The target was a bacterial GntR C-terminal domain-containing protein.

Target sequence: MIGLVEPRQGDGTVVCDLSADSLVNPLATMLLRKRELVGELLDVRKMIEPPLAARAATHAAPEEIAYLEAILRRQREKVRSGELAIEEDSEFHYTIARAAKNSVVLKVLDVLMDLLRESRARSLQVEGRLQRSLAGHQRILNAIKRRDAAGAEAAMYQHVEEIEEIVLKKF

Starting nanobody, numbered sequentially along the chain: QVQLVESGGGLVQAGGSLRLSCAASGFTVSNYYMAWYRQAPGKEREWVAAIFAKTGSTKYADSVKGRFTISRDNAKNTVYLQMNSLKPEDTAVYYCYVMLTLEYWGQGTQVTVSA

Modelled complex:
Amino acid sequence: MIGLVEPRQGDGTVVCDLSADSLVNPLATMLLRKRELVGELLDVRKMIEPPLAARAATHAAPEEIAYLEAILRRQREKVRSGELAIEEDSEFHYTIARAAKNSVVLKVLDVLMDLLRESRARSLQVEGRLQRSLAGHQRILNAIKRRDAAGAEAAMYQHVEEIEEIVLKKF
Amino acid sequence: QVQLVESGGGLVQAGGSLRLSCAASGFTVSNYYMAWYRQAPGKEREWVAAIFAKTGSTKYADSVKGRFTISRDNAKNTVYLQMNSLKPEDTAVYYCYVMLTLEYWGQGTQVTVSA
């Protein structure tokens, strides 16, 4: 059993209520000890984030699209100054996942991004990575604005695949 | 320099067929997501069909599924759209699209389907 077993109040039967923190801590320790498993975590990103982008292209409210545009503007400013935009990178992906209208997927993505925290930070420092990330986000946003679910899926898949190539070749 | 040149459009009667071609230069078509879009007068540009990089898997808009087929010829560096059982609703300018670091569009080819 992953994590700690905690009894539930008000229930005559003890049922384990696993929190996200209970699940992440044991998995994070095991996975971070084996750097080769970073590639498997990125493969999970390729399995779930492209369909989320497709759903966002269908379901995103105009306000969510405007927020994605604001994130990209901040990211462009940081890229111009040579700063890392890891907060903007996270905000972009979380906003897309939120627009997909599935709260369970948000929890899964949050766990996945926490497990990848260090490799994400390191990959954003690779030469040319910031420009590649901005271009990738722009392609994804453009497809979402066009309500092009297949294009959004493809753009997100290409984006995560570009990240994977950088991470696995350099790290 | 990236270039996309569409051809094969024209006037056809309902129920007929056309094959559009998109000749690409400046990149290898099998390495990138490529798609066909269309824009009818007074309407937004809409996605029609796509072929994914490397795997060659394809996806179609519901309105054309079963009637249209996207394919590619890697030796000729060309993407095709075979359009069968054409309807007047298919009348539009058809654009070839590629997703590189930037997005690129062809200039479009007119397809007109008469009743």
């Amino acid at each position: 059993m992953i994590g700690l077993v905690e009894p539930r109040q008000g229930d005559g039967t003890v049922v384990c209520d696993l929190s996200a923190d209970s699940l992440v801590n044991p998995l994070a320790t095991m996975l971070l000890r084996k750097r080769e498993l970073v590639g498997e975590l990125l493969d999970v990103r390729k399995m779930i984030e492209p369909p989320l982008a497709a759903r966002a292209a269908t379901h995103a409210a105009p306000e969510e699209i405007a927020y994605l545009e604001a994130i990209l503007r901040r990211q462009r400013e940081k890229v111009r100054s040579g700063e890392l935009a890891i907060e903007e990178d996270s905000e972009f992906h979380y906003t897309i996942a939120r627009a997909a209208k599935n709260s369970v997927v948000l929890k899964v993505l949050d766990v996945l991004m926490d497990l990848l925290r260090e490799s994400r930070a390191r990959s954003l420092q690779v030469e040319g990575r910031l420009q590649r990330s901005l271009a990738g986000h722009q392609r994804i946003l453009n497809a979402i604005k066009r309500r092009d679910a297949a294009g959004a899926e493809a753009a997100m898949y290409q984006h995560v695949e570009e990240i994977e190539e950088i991470v696995l070749k350099k790290f | 320099q990236v270039q996309l040149v569409e051809s094969g459009g024209g006037l056809v009667q309902a129920g007929g067929s056309l094959r559009l071609s998109c000749a690409a230069s400046g990149f290898t078509v099998s390495n990138y997501y490529m798609a066909w879009y269309r824009q009818a007068p007074g309407k937004e540009r809409e996605w029609v069909a796509a072929i994914f990089a490397k795997t060659g898997s394809t996806k179609y808009a519901d309105s054309v599924k079963g009637r249209f087929t996207i394919s590619r010829d890697n030796a000729k560096n060309t993407v095709y759209l075979q359009m069968n059982s054409l309807k007047p609703e298919d009348t539009a300018v058809y654009y070839c699209y590629v997703m590189l670091t930037l997005e690129y569009w062809g200039q479009g080819t007119q397809v007109t389907v008469s009743a």

All structures and binding changes here were predicted by computation, and none was checked by measurement.

Trial 1 made three replacements in the nanobody's CDR3: Y to T at position 97, L to F at position 100 and E to R at position 103. Together they were predicted to destabilize the complex severely. Binder Y97 had grazed target R146, L100 had grazed target R139 and Q158, and E103 had formed a hydrogen bond to target N142 and a salt bridge with R146. The variant could not be placed reliably. An arginine facing R146 may have been repelled, but no single replacement could be blamed.

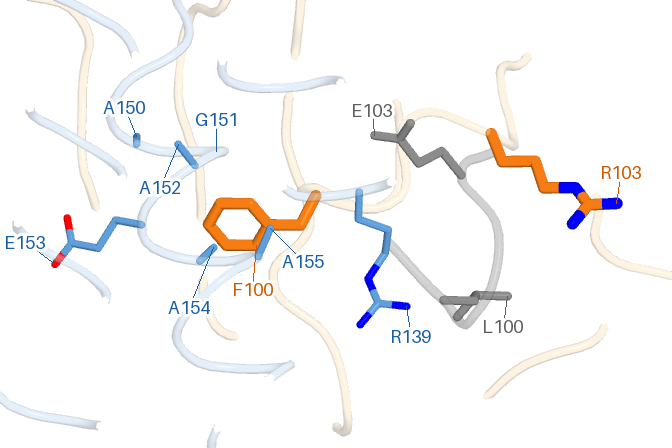
L to F at position 100 and E to R at position 103, overlaid on the earlier pose near target R139 and A150 to A155, with old side chains gray, new ones orange and target residues blue. Here and below, any dashes link polar atoms that lie close in one sampled model; the text goes by what most predictions agree on, which may be fewer bonds.

Trial 2, Y to Q at position 97, was predicted to bind far more weakly than the starting design. The tyrosine had only brushed target R146, yet glutamine left no dependable binding mode. So light a contact hardly explained the loss, and the ring may also have supported the nanobody's own structure.

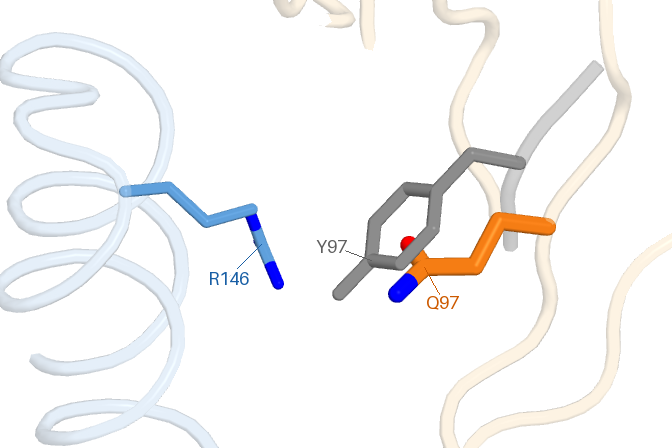
Y to Q at position 97, beside target R146.

Trial 3, T to L at position 101, left predicted binding about the same. Leucine kept the backbone hydrogen bond to target R139, which needs no particular side chain, and added packing against target A135. That brought no clear benefit, so the starting design remained the running best.

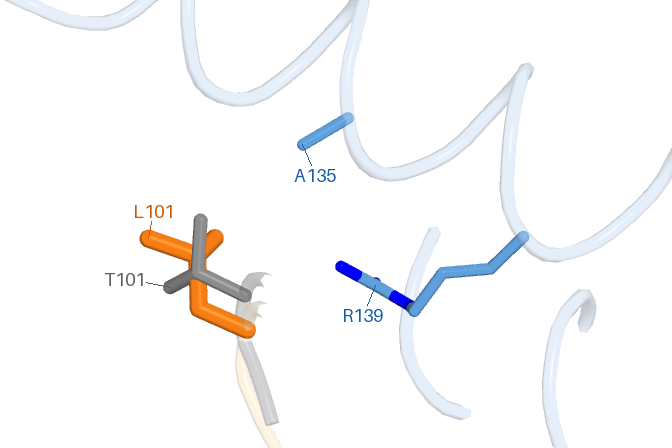
T to L at position 101, with target A135 and R139.

Trial 4 changed F to D at position 52, in CDR2, and was predicted to destabilize the complex. Phenylalanine had rested on target A154, while the aspartate variant's placement was uncertain. A small, charged side chain was probably a poor cover for alanine's methyl group.

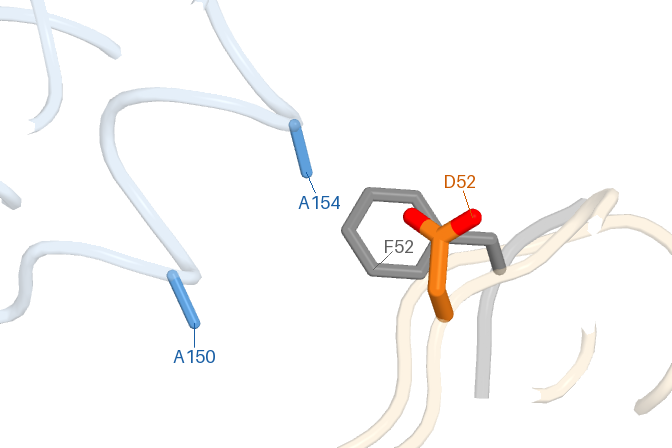
F to D at position 52, with target A150 and A154.

In trial 5, M to D at position 99 was predicted to weaken binding greatly. Methionine had lain against target R139, A155 and Q158, and no trustworthy arrangement emerged with aspartate. Despite the nearby arginine, this spot seemed to suit a long, flexible, nonpolar chain better than a short acid.

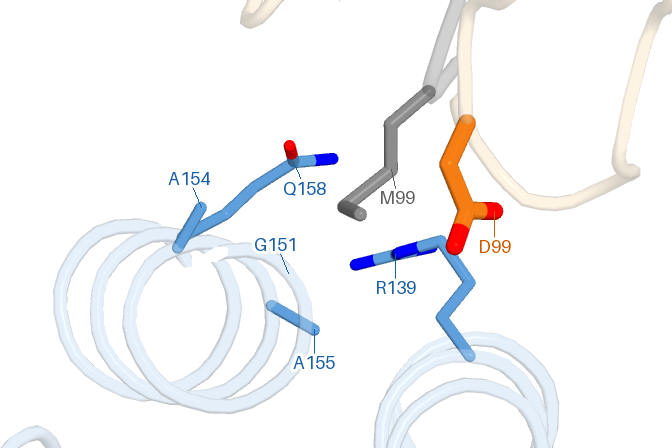
M to D at position 99, overlaid on the earlier pose near target R139, A155 and Q158.

Trial 6, Y to V at position 33 in CDR1, was predicted to destabilize the complex strongly. Tyrosine had covered target A150, G151 and A154, small residues that let a ring lie close to the helix. The variant had no convincing fit, perhaps because valine could not span that patch.

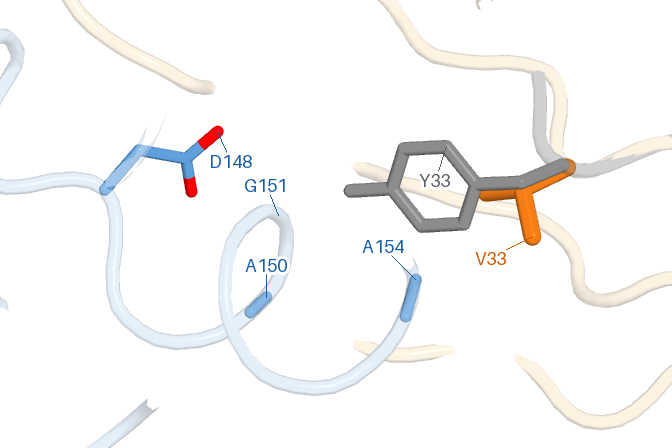
Y to V at position 33, overlaid on the earlier pose near target D148, A150, G151 and A154.

Trial 7 tried Y to K at position 33, and this variant was also predicted to bind much more weakly. Its contacts could not be assigned. Lysine has more reach than valine, but it presumably offered the target's alanine and glycine patch an unwelcome charge and no flat face.

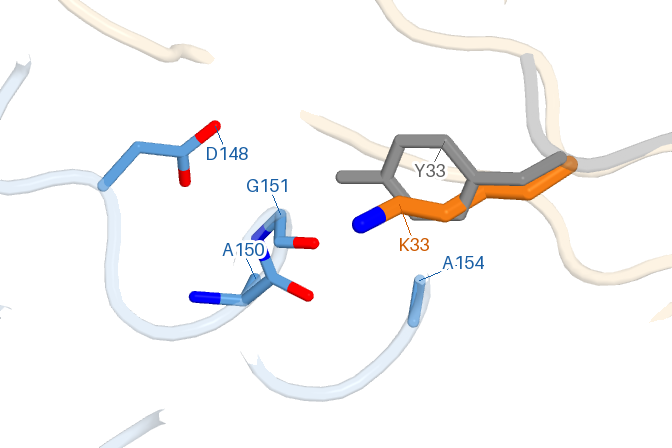
Y to K at position 33, superimposed on the earlier pose beside target D148, A150, G151 and A154.

Trial 8, Y to S at position 97, gave a large predicted destabilization. The light touch on target R146 gave way to an unresolved binding mode. Serine retains a hydroxyl, which suggested that tyrosine's ring or reach was what mattered.

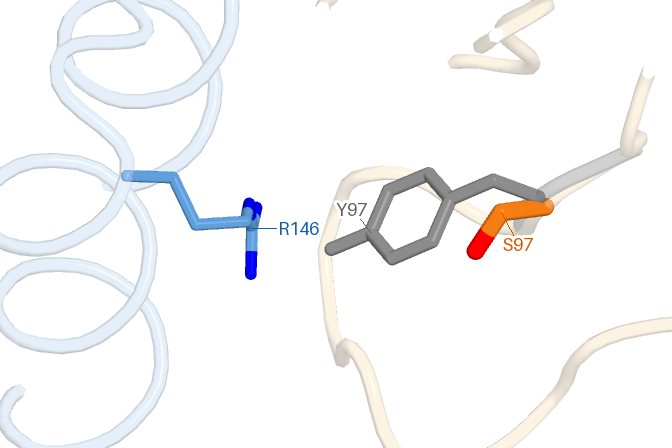
Y to S at position 97, overlaid on the earlier pose near target R146.

Trial 9, F to W at position 52, was predicted to stabilize the complex. Where phenylalanine had packed on target A154, tryptophan extended over E153, A154 and Y157, so the larger ring probably helped by covering more of the helix. Elsewhere, binder K54 gained packing on target Y157, and binder M99 gained target G151 while losing Q158. This variant became the running best, and W52 was carried forward.

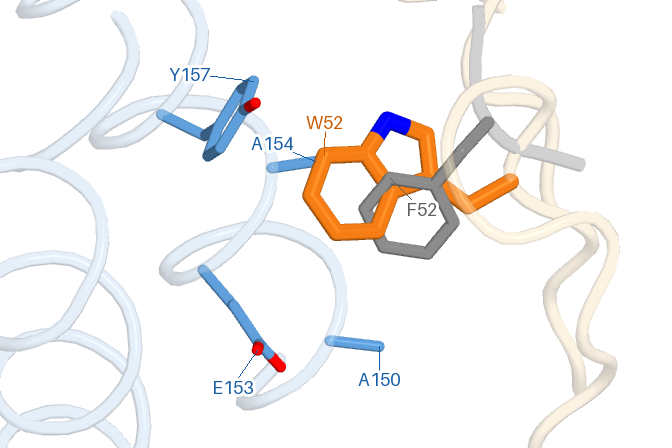
F to W at position 52, with target A150, E153, A154 and Y157.

Trial 10, Y to L at position 33, was predicted to bind far more weakly than the new running best. In that design, binder Y33 lay on target A150, G151 and A154 and also hydrogen-bonded to D148 and the G151 backbone. The leucine variant found no reliable placement, suggesting that hydrophobicity alone could not replace a flat ring with a hydroxyl.

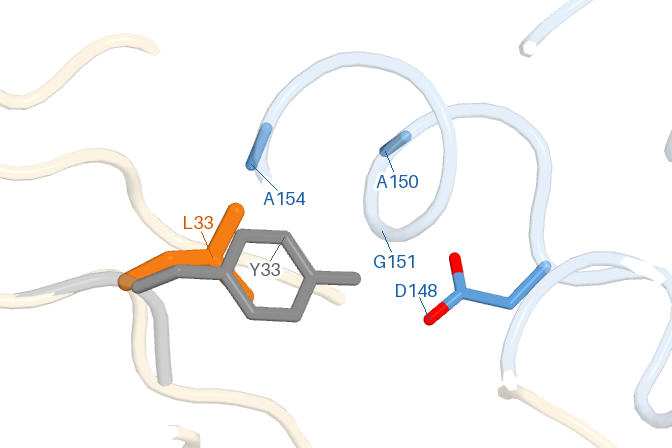
Y to L at position 33, overlaid on the earlier pose near target D148, A150, G151 and A154.

In trial 11, Y to E at position 97 was predicted to destabilize the complex greatly. Binder Y97 formed a hydrogen bond to target R146 in the running best. Glutamate could in principle pair with that arginine, but no credible complex resulted, again pointing to a need for tyrosine's size or shape.

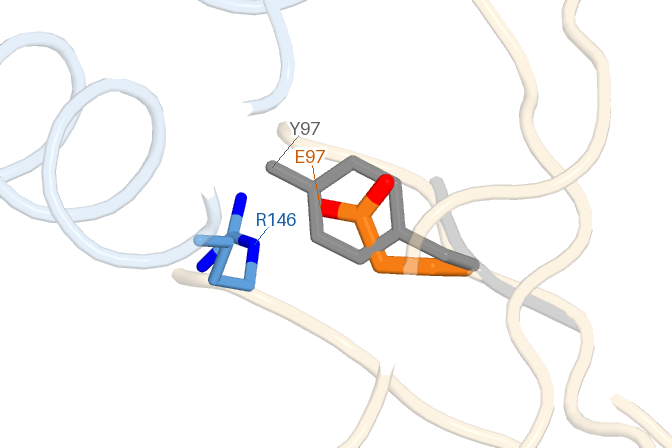
Y to E at position 97, superimposed on the earlier pose beside target R146.

Trial 12 changed L to D at position 100, and much weaker binding was predicted. Leucine had only skimmed target R139 and Q158, and the variant's position on the target was uncertain. The contacts did not account for so large an effect.

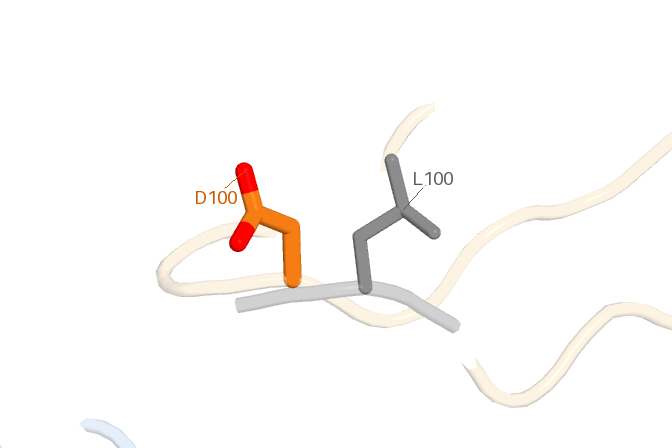
L to D at position 100, with no target residue close enough to draw.

Trial 13, Y to D at position 33, was predicted to destabilize the complex severely. No well-defined interface replaced tyrosine's packing and hydrogen bonds. Besides removing the ring, the replacement may have put a negative charge too near target D148.

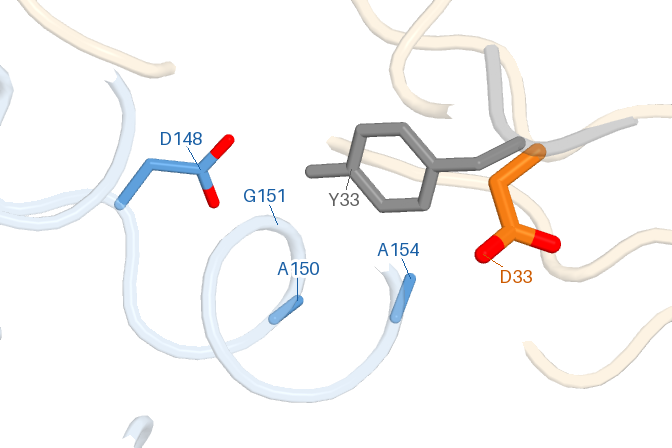
Y to D at position 33, overlaid on the earlier pose near target D148, A150, G151 and A154.

With A to V at position 50 in trial 14, the nanobody was predicted to bind far more weakly. This CDR2 alanine had just reached target A150, and the valine variant could not be positioned with confidence. There may have been no room for a branched side chain.

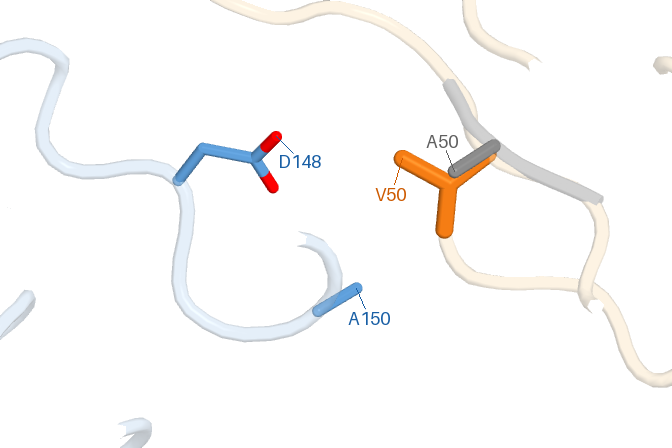
A to V at position 50, overlaid on the earlier pose near target D148 and A150.

Trial 15 repeated T to L at position 101, now alongside W52, and was predicted to bind more tightly. Leucine kept the backbone hydrogen bond to target R139 and packed against both A135 and R132. The R132 contact, absent in trial 3, may explain the different result, since arginine's aliphatic stem can accommodate a leucine. Binder M99 regained target Q158, while binder Y33 lost its packing on target A150 and its hydrogen bonds to D148 and G151. L101 joined W52 in the running best.

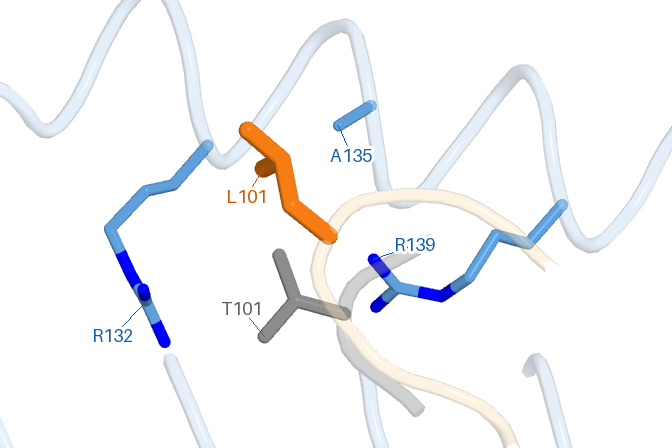
T to L at position 101, with target R132, A135 and R139.

Trial 16 combined Y to A at position 32, T to S at position 55 and S to A at position 57, and was predicted to stabilize the complex greatly. None of these binder positions touched the target consistently before or after, so direct contacts did not explain the gain. Smaller side chains may have let CDR1 and CDR2 settle differently, but no replacement was tested alone. All three were carried forward.

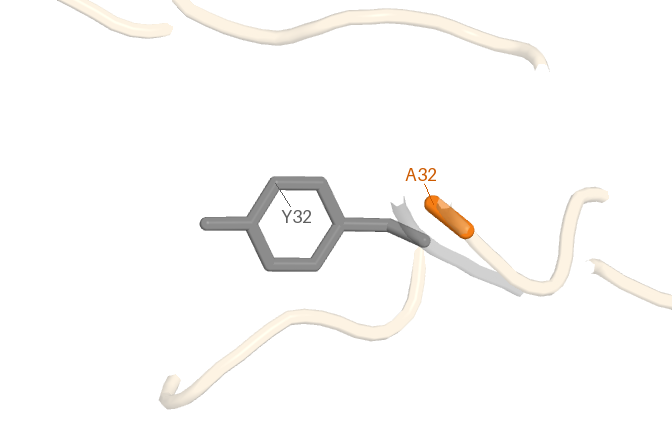
Y to A at position 32, with no target residue close enough to draw.

Trial 17 combined W to R at position 52, L to E at position 100 and L to E at position 101, and was predicted to bind more weakly than the running best. Binder R52 kept target Y157 but lost A154. Binder E100 and E101 kept their backbone hydrogen bonds to target R139, but the former lost its bond to Q158 and the latter its packing on R132 and A135. Reduced nonpolar packing was a plausible cause, though the three effects could not be separated.

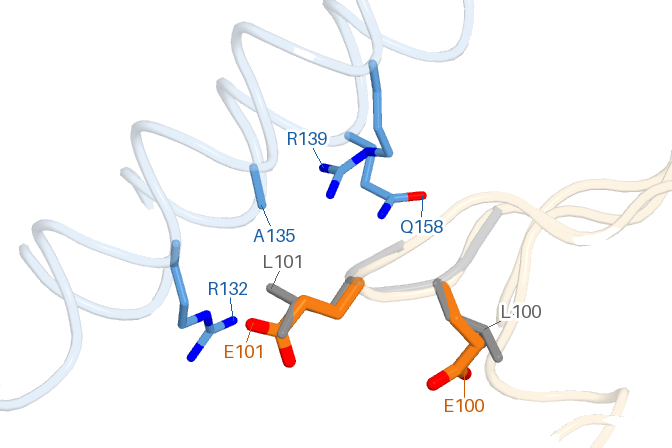
L to E at positions 100 and 101, with target R132, A135, R139 and Q158.

The overall best was the design from trial 16, carrying A32, W52, S55, A57 and L101. It was predicted to bind far more tightly than the starting nanobody, with a confidently modelled interface.

Final sequence: QVQLVESGGGLVQAGGSLRLSCAASGFTVSNAYMAWYRQAPGKEREWVAAIWAKSGATKYADSVKGRFTISRDNAKNTVYLQMNSLKPEDTAVYYCYVMLLLEYWGQGTQVTVSA

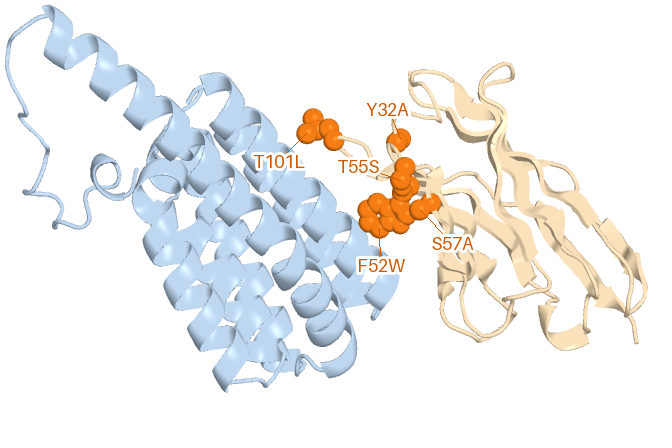
The whole final complex, with the target pale blue, the binder pale orange and side chains that differ from the start as orange spheres.

Overall, the predictions favored aromatic and nonpolar side chains against this target's helices: binder Y33 on target A154, W52 across A154 and Y157, M99 against R139, A154, A155 and Q158, and, once W52 was present, L101 on R132 and A135. Backbone hydrogen bonds from binder positions 100 and 101 held target R139. Polar contacts completed the modelled site, although none was tested alone: binder Y37 with target D148, K59 with E153, and E103 with N142 and R146.

The predictions also favored keeping binder Y97, L100 and A50 despite their modest side-chain contacts, and taking the smaller residues at 32, 55 and 57 as a set. They disfavored every tested replacement of tyrosine at 33 or 97, valine at 50, and charged side chains in place of the nonpolar ones, even next to a target arginine.